Interviewer: A tryptophan lies in a helix at this site, among leucines and charged residues. The target is a DUF1877 family protein from Leptospira: MQTPFNIYFHPNELEGTAYIEFLPGNYLGKCWNENSIFLDENTFSIFEDVFEEIIESYDHYAFQELSESKFDVLLQSLGIRLEEIRNDSLFSKSGKTLSLPEKELIQKEIQSNKEGAIEVLERFTLWIQELKKQNIALSILGI

The starting nanobody, numbered sequentially rather than by an antibody scheme, is: EVQLVESGGGVVQPGGSLRLSCVASRIDYTLGIMAWYRQTPGNQRDWLATIISRDRPSYADSVKGRFTVSRDNAKNTVYLQMNSLRPEDTALYYCRDKIRGYWGQGTLVTVSS

Predicted starting complex, target first:
């Protein structure tokens, strides 16, 4: 049975409330914004550690911002994760903030649906590239 | 200044098909993350589908399996293929640049017997 990995491009696709929201620009006082993308926790776990390394005092449950100046590092780190997944070498060059049990769980989930993990990460990376082209910061609205 | 221009609307019978197109008014404007919406009188615009610049569409449940979004990068054009149309699909259809916030003026689709 394959583990689903999902990325959503409109709040109308969402069921329930357990999603991390990625909002172009600054937090505007409301969640589930029209132009955001959304990941469930299981899907975000594939690369959440990239954000933990880039954002000082990262908190899964907080609302946090990533300035435009950090997008090159973010894109580089996402690229490394993509290559690790493609080459079956997950965490060979990344994952410094993850415990061994966390790494083992993530690897098991990805192995059950490698193509899905690659697709989500590719789509997320493309979305970030478009924000970078427009010089737009990113808000990460935790659960 | 950029305007998005929708075309291809018209009158069709239930069960029919239409293909809508969306282009930018300036040739130096590359379409980015694009979406289709529709609006009936007195209501908010309803999201239908989103496509990123490299062709990864997602759809609202109401149109899954009937509508297909596509992109022709050579023509810098986004399309909405609408099949198995129903009277409930009668609306003004808009394309939108989701990052820059631009809207088109809309193209009318009427589905009636």
């Amino acid at each position: 049975m394959q583990t689903p990995f999902n990325i959503y491009f409109h709040p109308n696709e969402l069921e329930g409330t357990a999603y991390i929201e990625f909002l172009p620009g600054n937090y505007l006082g409301k969640c589930w914004n029209e132009n955001s993308i959304f990941l469930d926790e299981n899907t975000f776990s594939i690369f959440e550690d990239v954000f933990e390394e880039i954002i000082e005092s990262y908190d899964h449950y907080a609302f946090q911002e990533l300035s435009e100046s950090k997008f090159d590092v973010l894109l580089q780190s996402l690229g490394i994760r993509l290559e690790e997944i493609r080459n079956d070498s997950l965490f060979s060059k990344s994952g410094k903030t993850l415990s061994l049990p966390e790494k083992e769980l993530i690897q098991k989930e990805i192995q059950s649906n490698k193509e899905g993990a690659i697709e989500v990460l590719e789509r997320f990376t493309l979305w970030i590239q478009e924000l970078k082209k427009q010089n737009i910061a990113l808000s990460i609205l935790g659960i | 200044e950029v305007q998005l221009v929708e075309s291809g609307g018209g009158v069709v019978q239930p069960g029919g098909s239409l293909r809508l197109s969306c282009v930018a008014s300036r040739i130096d404007y590359t379409l980015g993350i694009m979406a289709w919406y529709r609006q009936t009188p007195g209501n908010q615009r309803d999201w239908l589908a989103t496509i990123i610049s490299r062709d990864r569409p997602s759809y609202a449940d109401s149109v899954k399996g009937r509508f297909t979004v596509s992109r022709d990068n050579a023509k810098n054009t986004v399309y909405l293929q609408m099949n198995s149309l129903r009277p409930e699909d009668t609306a003004l259809y808009y394309c939108r640049d989701k990052i820059r916030g631009y809207w088109g003026q809309g193209t009318l689709v009427t589905v009636s017997s």

How do they meet?

Designer: Every structure and binding verdict here comes from computation, not measurement. That tryptophan, target W127, touches binder I33. Binder I52 rests on target F9 and L126, while CDR3 reaches E34, N35, L131 and Q134. The best design so far always serves as the template.

Interviewer: What do the CDR3 substitutions R96K and G101N do together?

Designer: The modelled interface improves, and both enter the template. Binder R96 only grazes target E34 and N35, and G101 has no steady partner, whereas K96 and N101 each hydrogen-bond to N35. Binder I99 also gains packing on P24 and I136. This design cannot divide the credit.

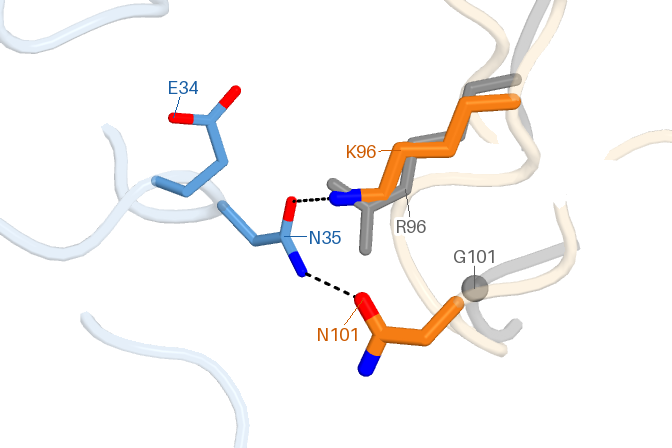
R96K and G101N near target E34 and N35, with old side chains gray, new ones orange and target residues blue. Each close-up shows one of several predicted models, with close polar atoms joined by dashes; the description keeps to bonds found in a majority of the models.

Interviewer: And I52M, in CDR2?

Designer: It is predicted to bind more tightly, so it stays. Methionine keeps isoleucine's contacts with target F9 and L126 and adds R123 and W127, probably through its longer, flexible reach. Binder D55 gains a salt bridge to R123, while R56 loses one to E122.

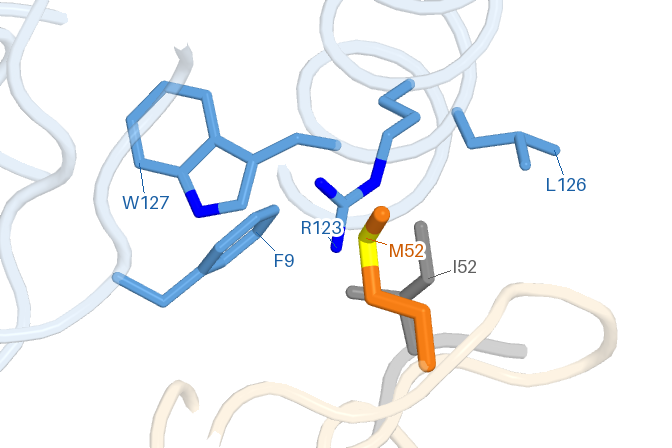
I52M with target F9, R123, L126 and W127.

Interviewer: What about D55R in that loop?

Designer: The modelled interaction gets much weaker, and no reliable pose emerges. Binder D55 pairs with target R123 despite lying near acidic E119. Arginine presumably turns that attraction into repulsion.

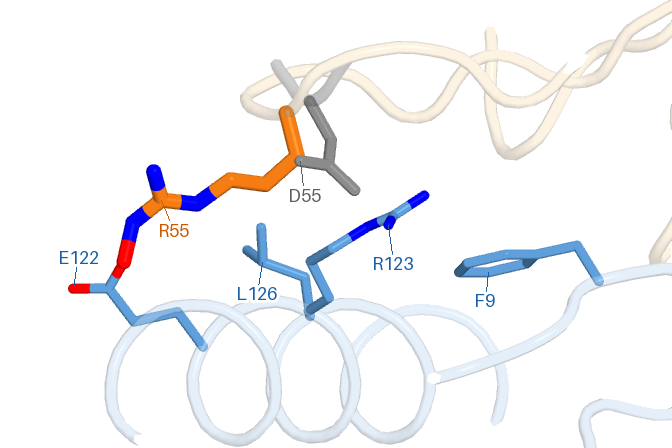
D55R with target F9, E122, R123 and L126.

Interviewer: And K96R, restoring the original residue?

Designer: That is a poorer predicted binder. Arginine keeps the hydrogen bond to target N35 and adds a salt bridge to E34, but binder R56 stops packing on R123. Lysine stays.

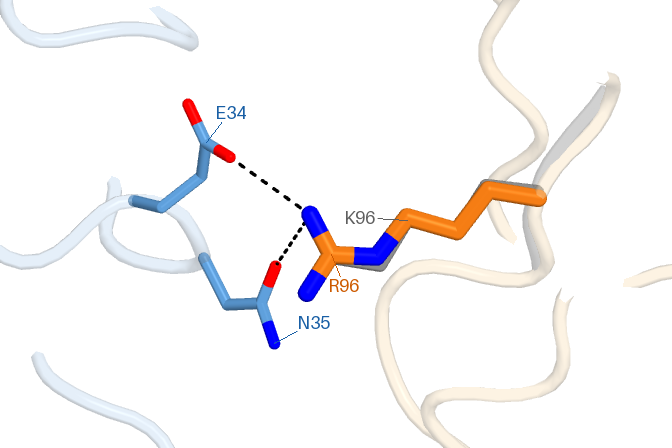
K96R with target E34 and N35.

Interviewer: How does S58L in CDR2 fare?

Designer: The modelled interface deteriorates sharply. Leucine touches target F9 as serine does, but binder T50 loses F9 and R56 loses its packing on R123. New contacts with E130 and L126 do not compensate. The extra bulk may displace the loop.

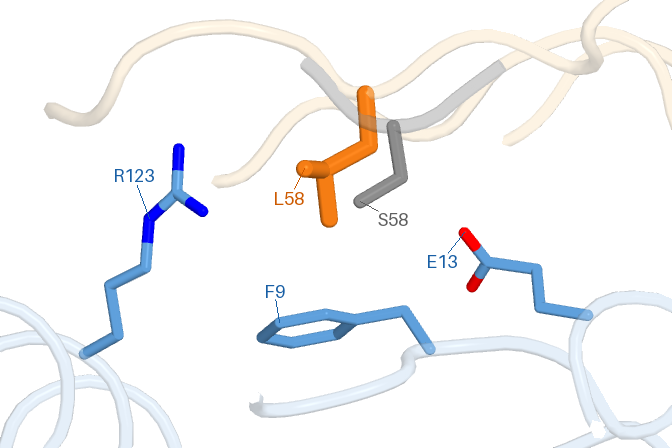
S58L with target F9, E13 and R123.

Interviewer: What happens with R54G, also in CDR2?

Designer: The modelled interaction gets stronger, and this becomes the template. Arginine packs on target L126, which glycine hardly reaches, so contacts do not explain the gain. Glycine may ease the loop's turn.

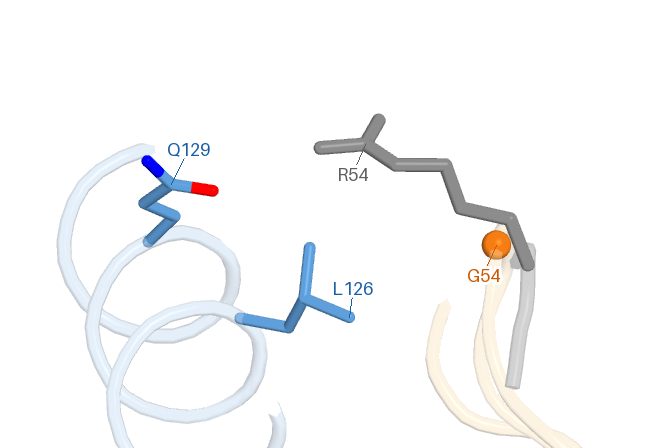
R54G with target L126 and Q129.

Interviewer: And K96R on this template?

Designer: It is predicted to bind more weakly. Arginine again adds the salt bridge to target E34 and holds N35, this time with no loss elsewhere. The contacts leave the preference for lysine unexplained.

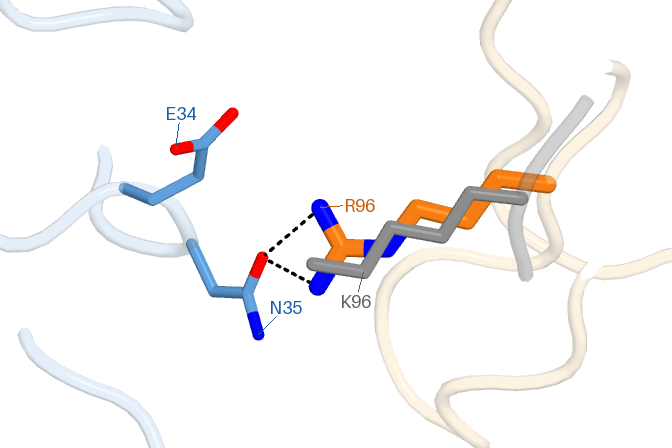
K96R beside target E34 and N35.

Interviewer: What about S53T with D55R, both in CDR2?

Designer: Together they make a far poorer predicted binder. Threonine, like serine, just brushes target L126. Binder R55 trades the salt bridge with R123 for one with E122, while R56 and S58 lose their packing on R123 and F9, respectively.

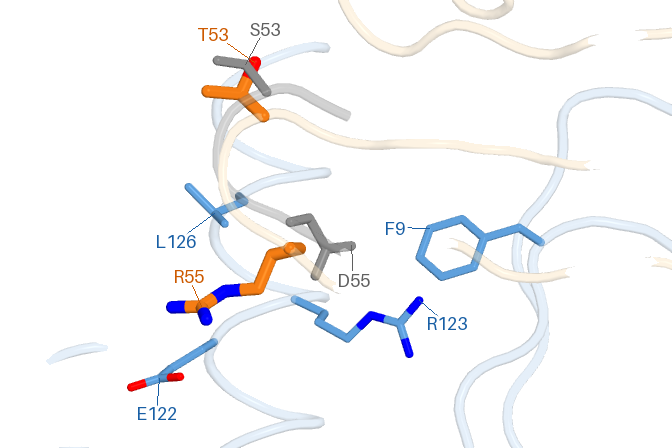
D55R and S53T with target F9, E122, R123 and L126.

Interviewer: And D55R alone on the same template?

Designer: The modelled interface deteriorates greatly, so this substitution needs no help from S53T to do harm. Arginine bridges to target E119 and E122, but both it and binder R56 lose packing on R123. Pairing with R123 seems worth more than those new bridges.

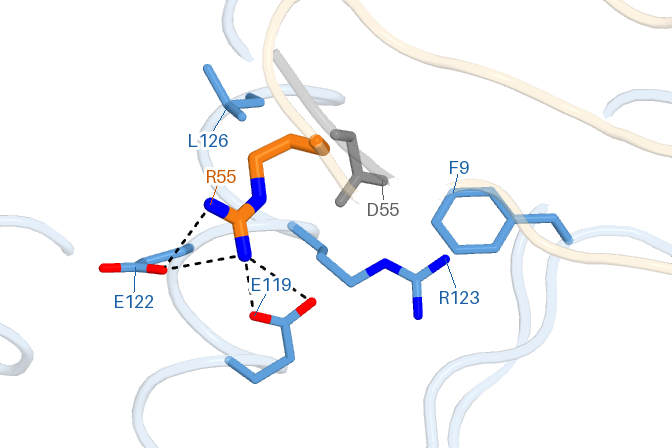
D55R with target F9, E119, E122, R123 and L126.

Interviewer: Suppose S53T comes with R100S, in CDR3?

Designer: Then the modelled interaction gets weaker. Binder R100 packs on and hydrogen-bonds to target Q134, whereas the short serine holds nothing steadily. T53 merely skims L126 and E130, and R56 loses a backbone hydrogen bond to R123. Losing Q134 is a plausible cause, but neither substitution is isolated.

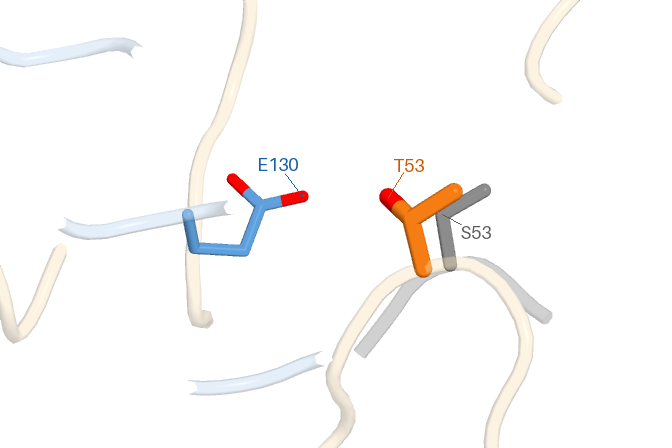
S53T with target E130.

Interviewer: How about S53F with I99D, in CDR3?

Designer: This design is predicted to bind far more weakly, with no dependable pose. Binder I99 nestles against target P24, L131, Q134 and I136, a largely nonpolar patch where aspartate should be costly to bury. Phenylalanine is also much bulkier than S53, so either could be responsible.

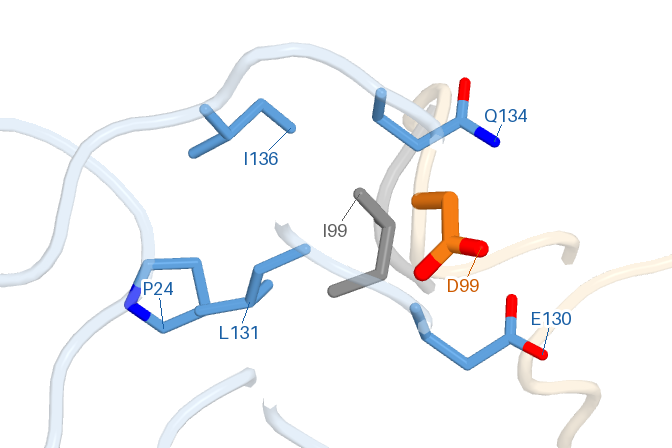
I99D, overlaid on the earlier design's pose, with target P24, E130, L131, Q134 and I136.

Interviewer: And S53Y by itself?

Designer: It is a much poorer predicted binder. Tyrosine swaps serine's faint contact with target L126 for an equally faint one with E130. Meanwhile binder D55 loses R123 and S58 loses F9, suggesting that the ring unsettles CDR2.

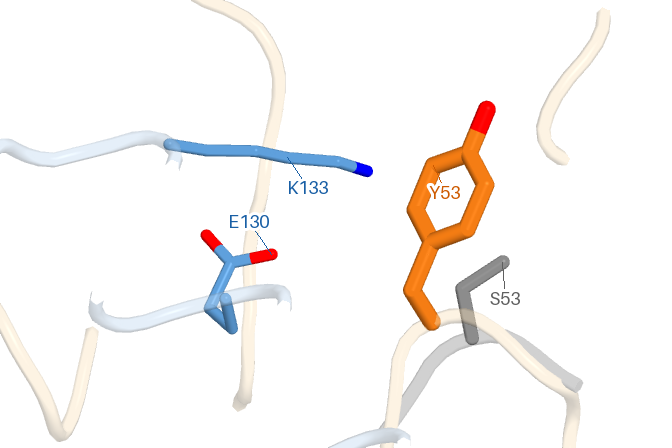
S53Y with target E130 and K133.

Interviewer: What does I33D do in CDR1?

Designer: The modelled interaction gets far weaker, leaving no trustworthy pose. Isoleucine packs on target W127 and E130. Aspartate would remove that nonpolar surface and put a negative charge beside a glutamate, which likely explains the result.

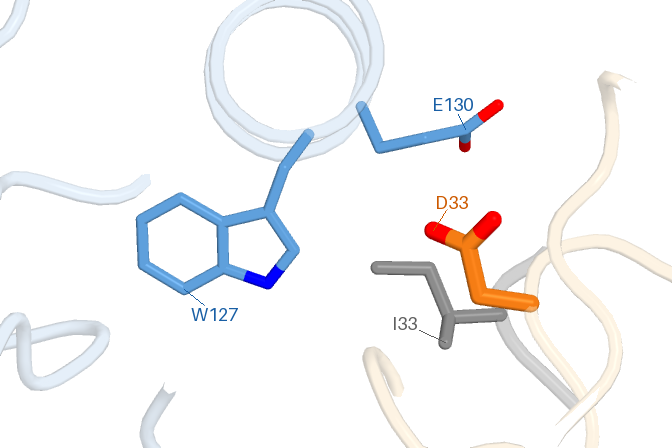
I33D, overlaid on the earlier design's pose, with target W127 and E130.

Interviewer: And S58G?

Designer: The modelled interface deteriorates markedly. In this template, binder S58 touches target F9 and hydrogen-bonds to R123. Glycine does neither, and R56 stops packing on R123. Taken with leucine, this suggests a preference for a small polar side chain.

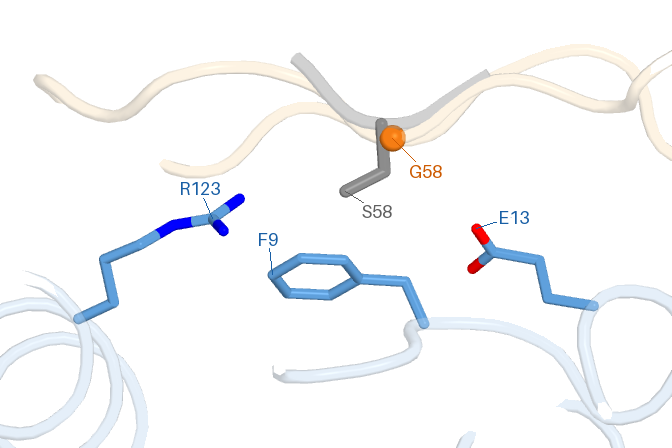
S58G with target F9, E13 and R123.

Interviewer: What about G32P, in CDR1?

Designer: Predicted binding is tighter, and proline is kept. It only brushes target E130, as glycine does, along with Q134. However, binder I33 trades its packing on W127 and E130 for packing on F9 and a backbone hydrogen bond to E130. M52 gains E130, while S58 loses F9. Proline may stiffen the loop in a favorable shape.

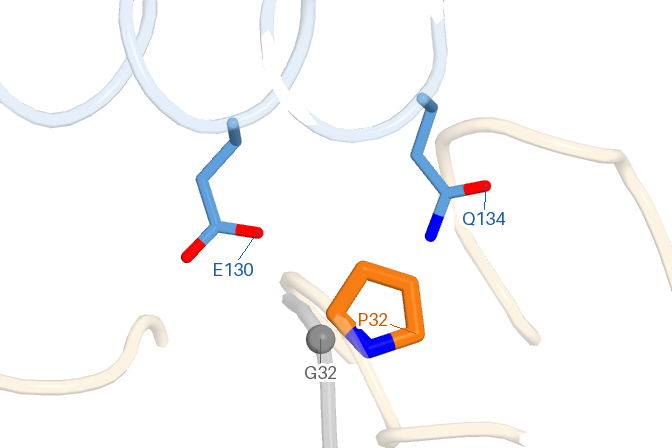
G32P with target E130 and Q134.

Interviewer: Which design is best overall?

Designer: That one, carrying G32P, I52M, R54G, R96K and G101N. It is a far better predicted binder than the start, with a confidently modelled interface: EVQLVESGGGVVQPGGSLRLSCVASRIDYTLPIMAWYRQTPGNQRDWLATIMSGDRPSYADSVKGRFTVSRDNAKNTVYLQMNSLRPEDTALYYCKDKIRNYWGQGTLVTVSS

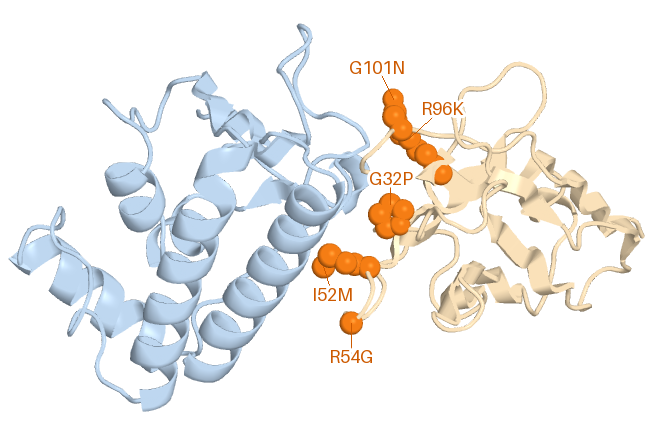
The final complex, with the target pale blue, the binder pale orange and side chains differing from the start as orange spheres.

Interviewer: So what does this target want from a binder?

Designer: The predictions favor nonpolar side chains at binder 33, 52 and 99: isoleucine on target F9, methionine spanning F9, L126 and W127, and isoleucine on L131 and I136. Around these, they favor D55 paired with target R123, K96, K98 and N101 at N35, and R100 on Q134. Framework Y37 holds target E34, and W47 rests on H10 and E13. Proline at binder 32, glycine at 54 and serine at 53 and 58 appear to suit the loops. The predictions argue against acids at the nonpolar contacts, a large ring at 53, leucine or glycine at 58, and arginine at 55 or 96, even where it adds salt bridges.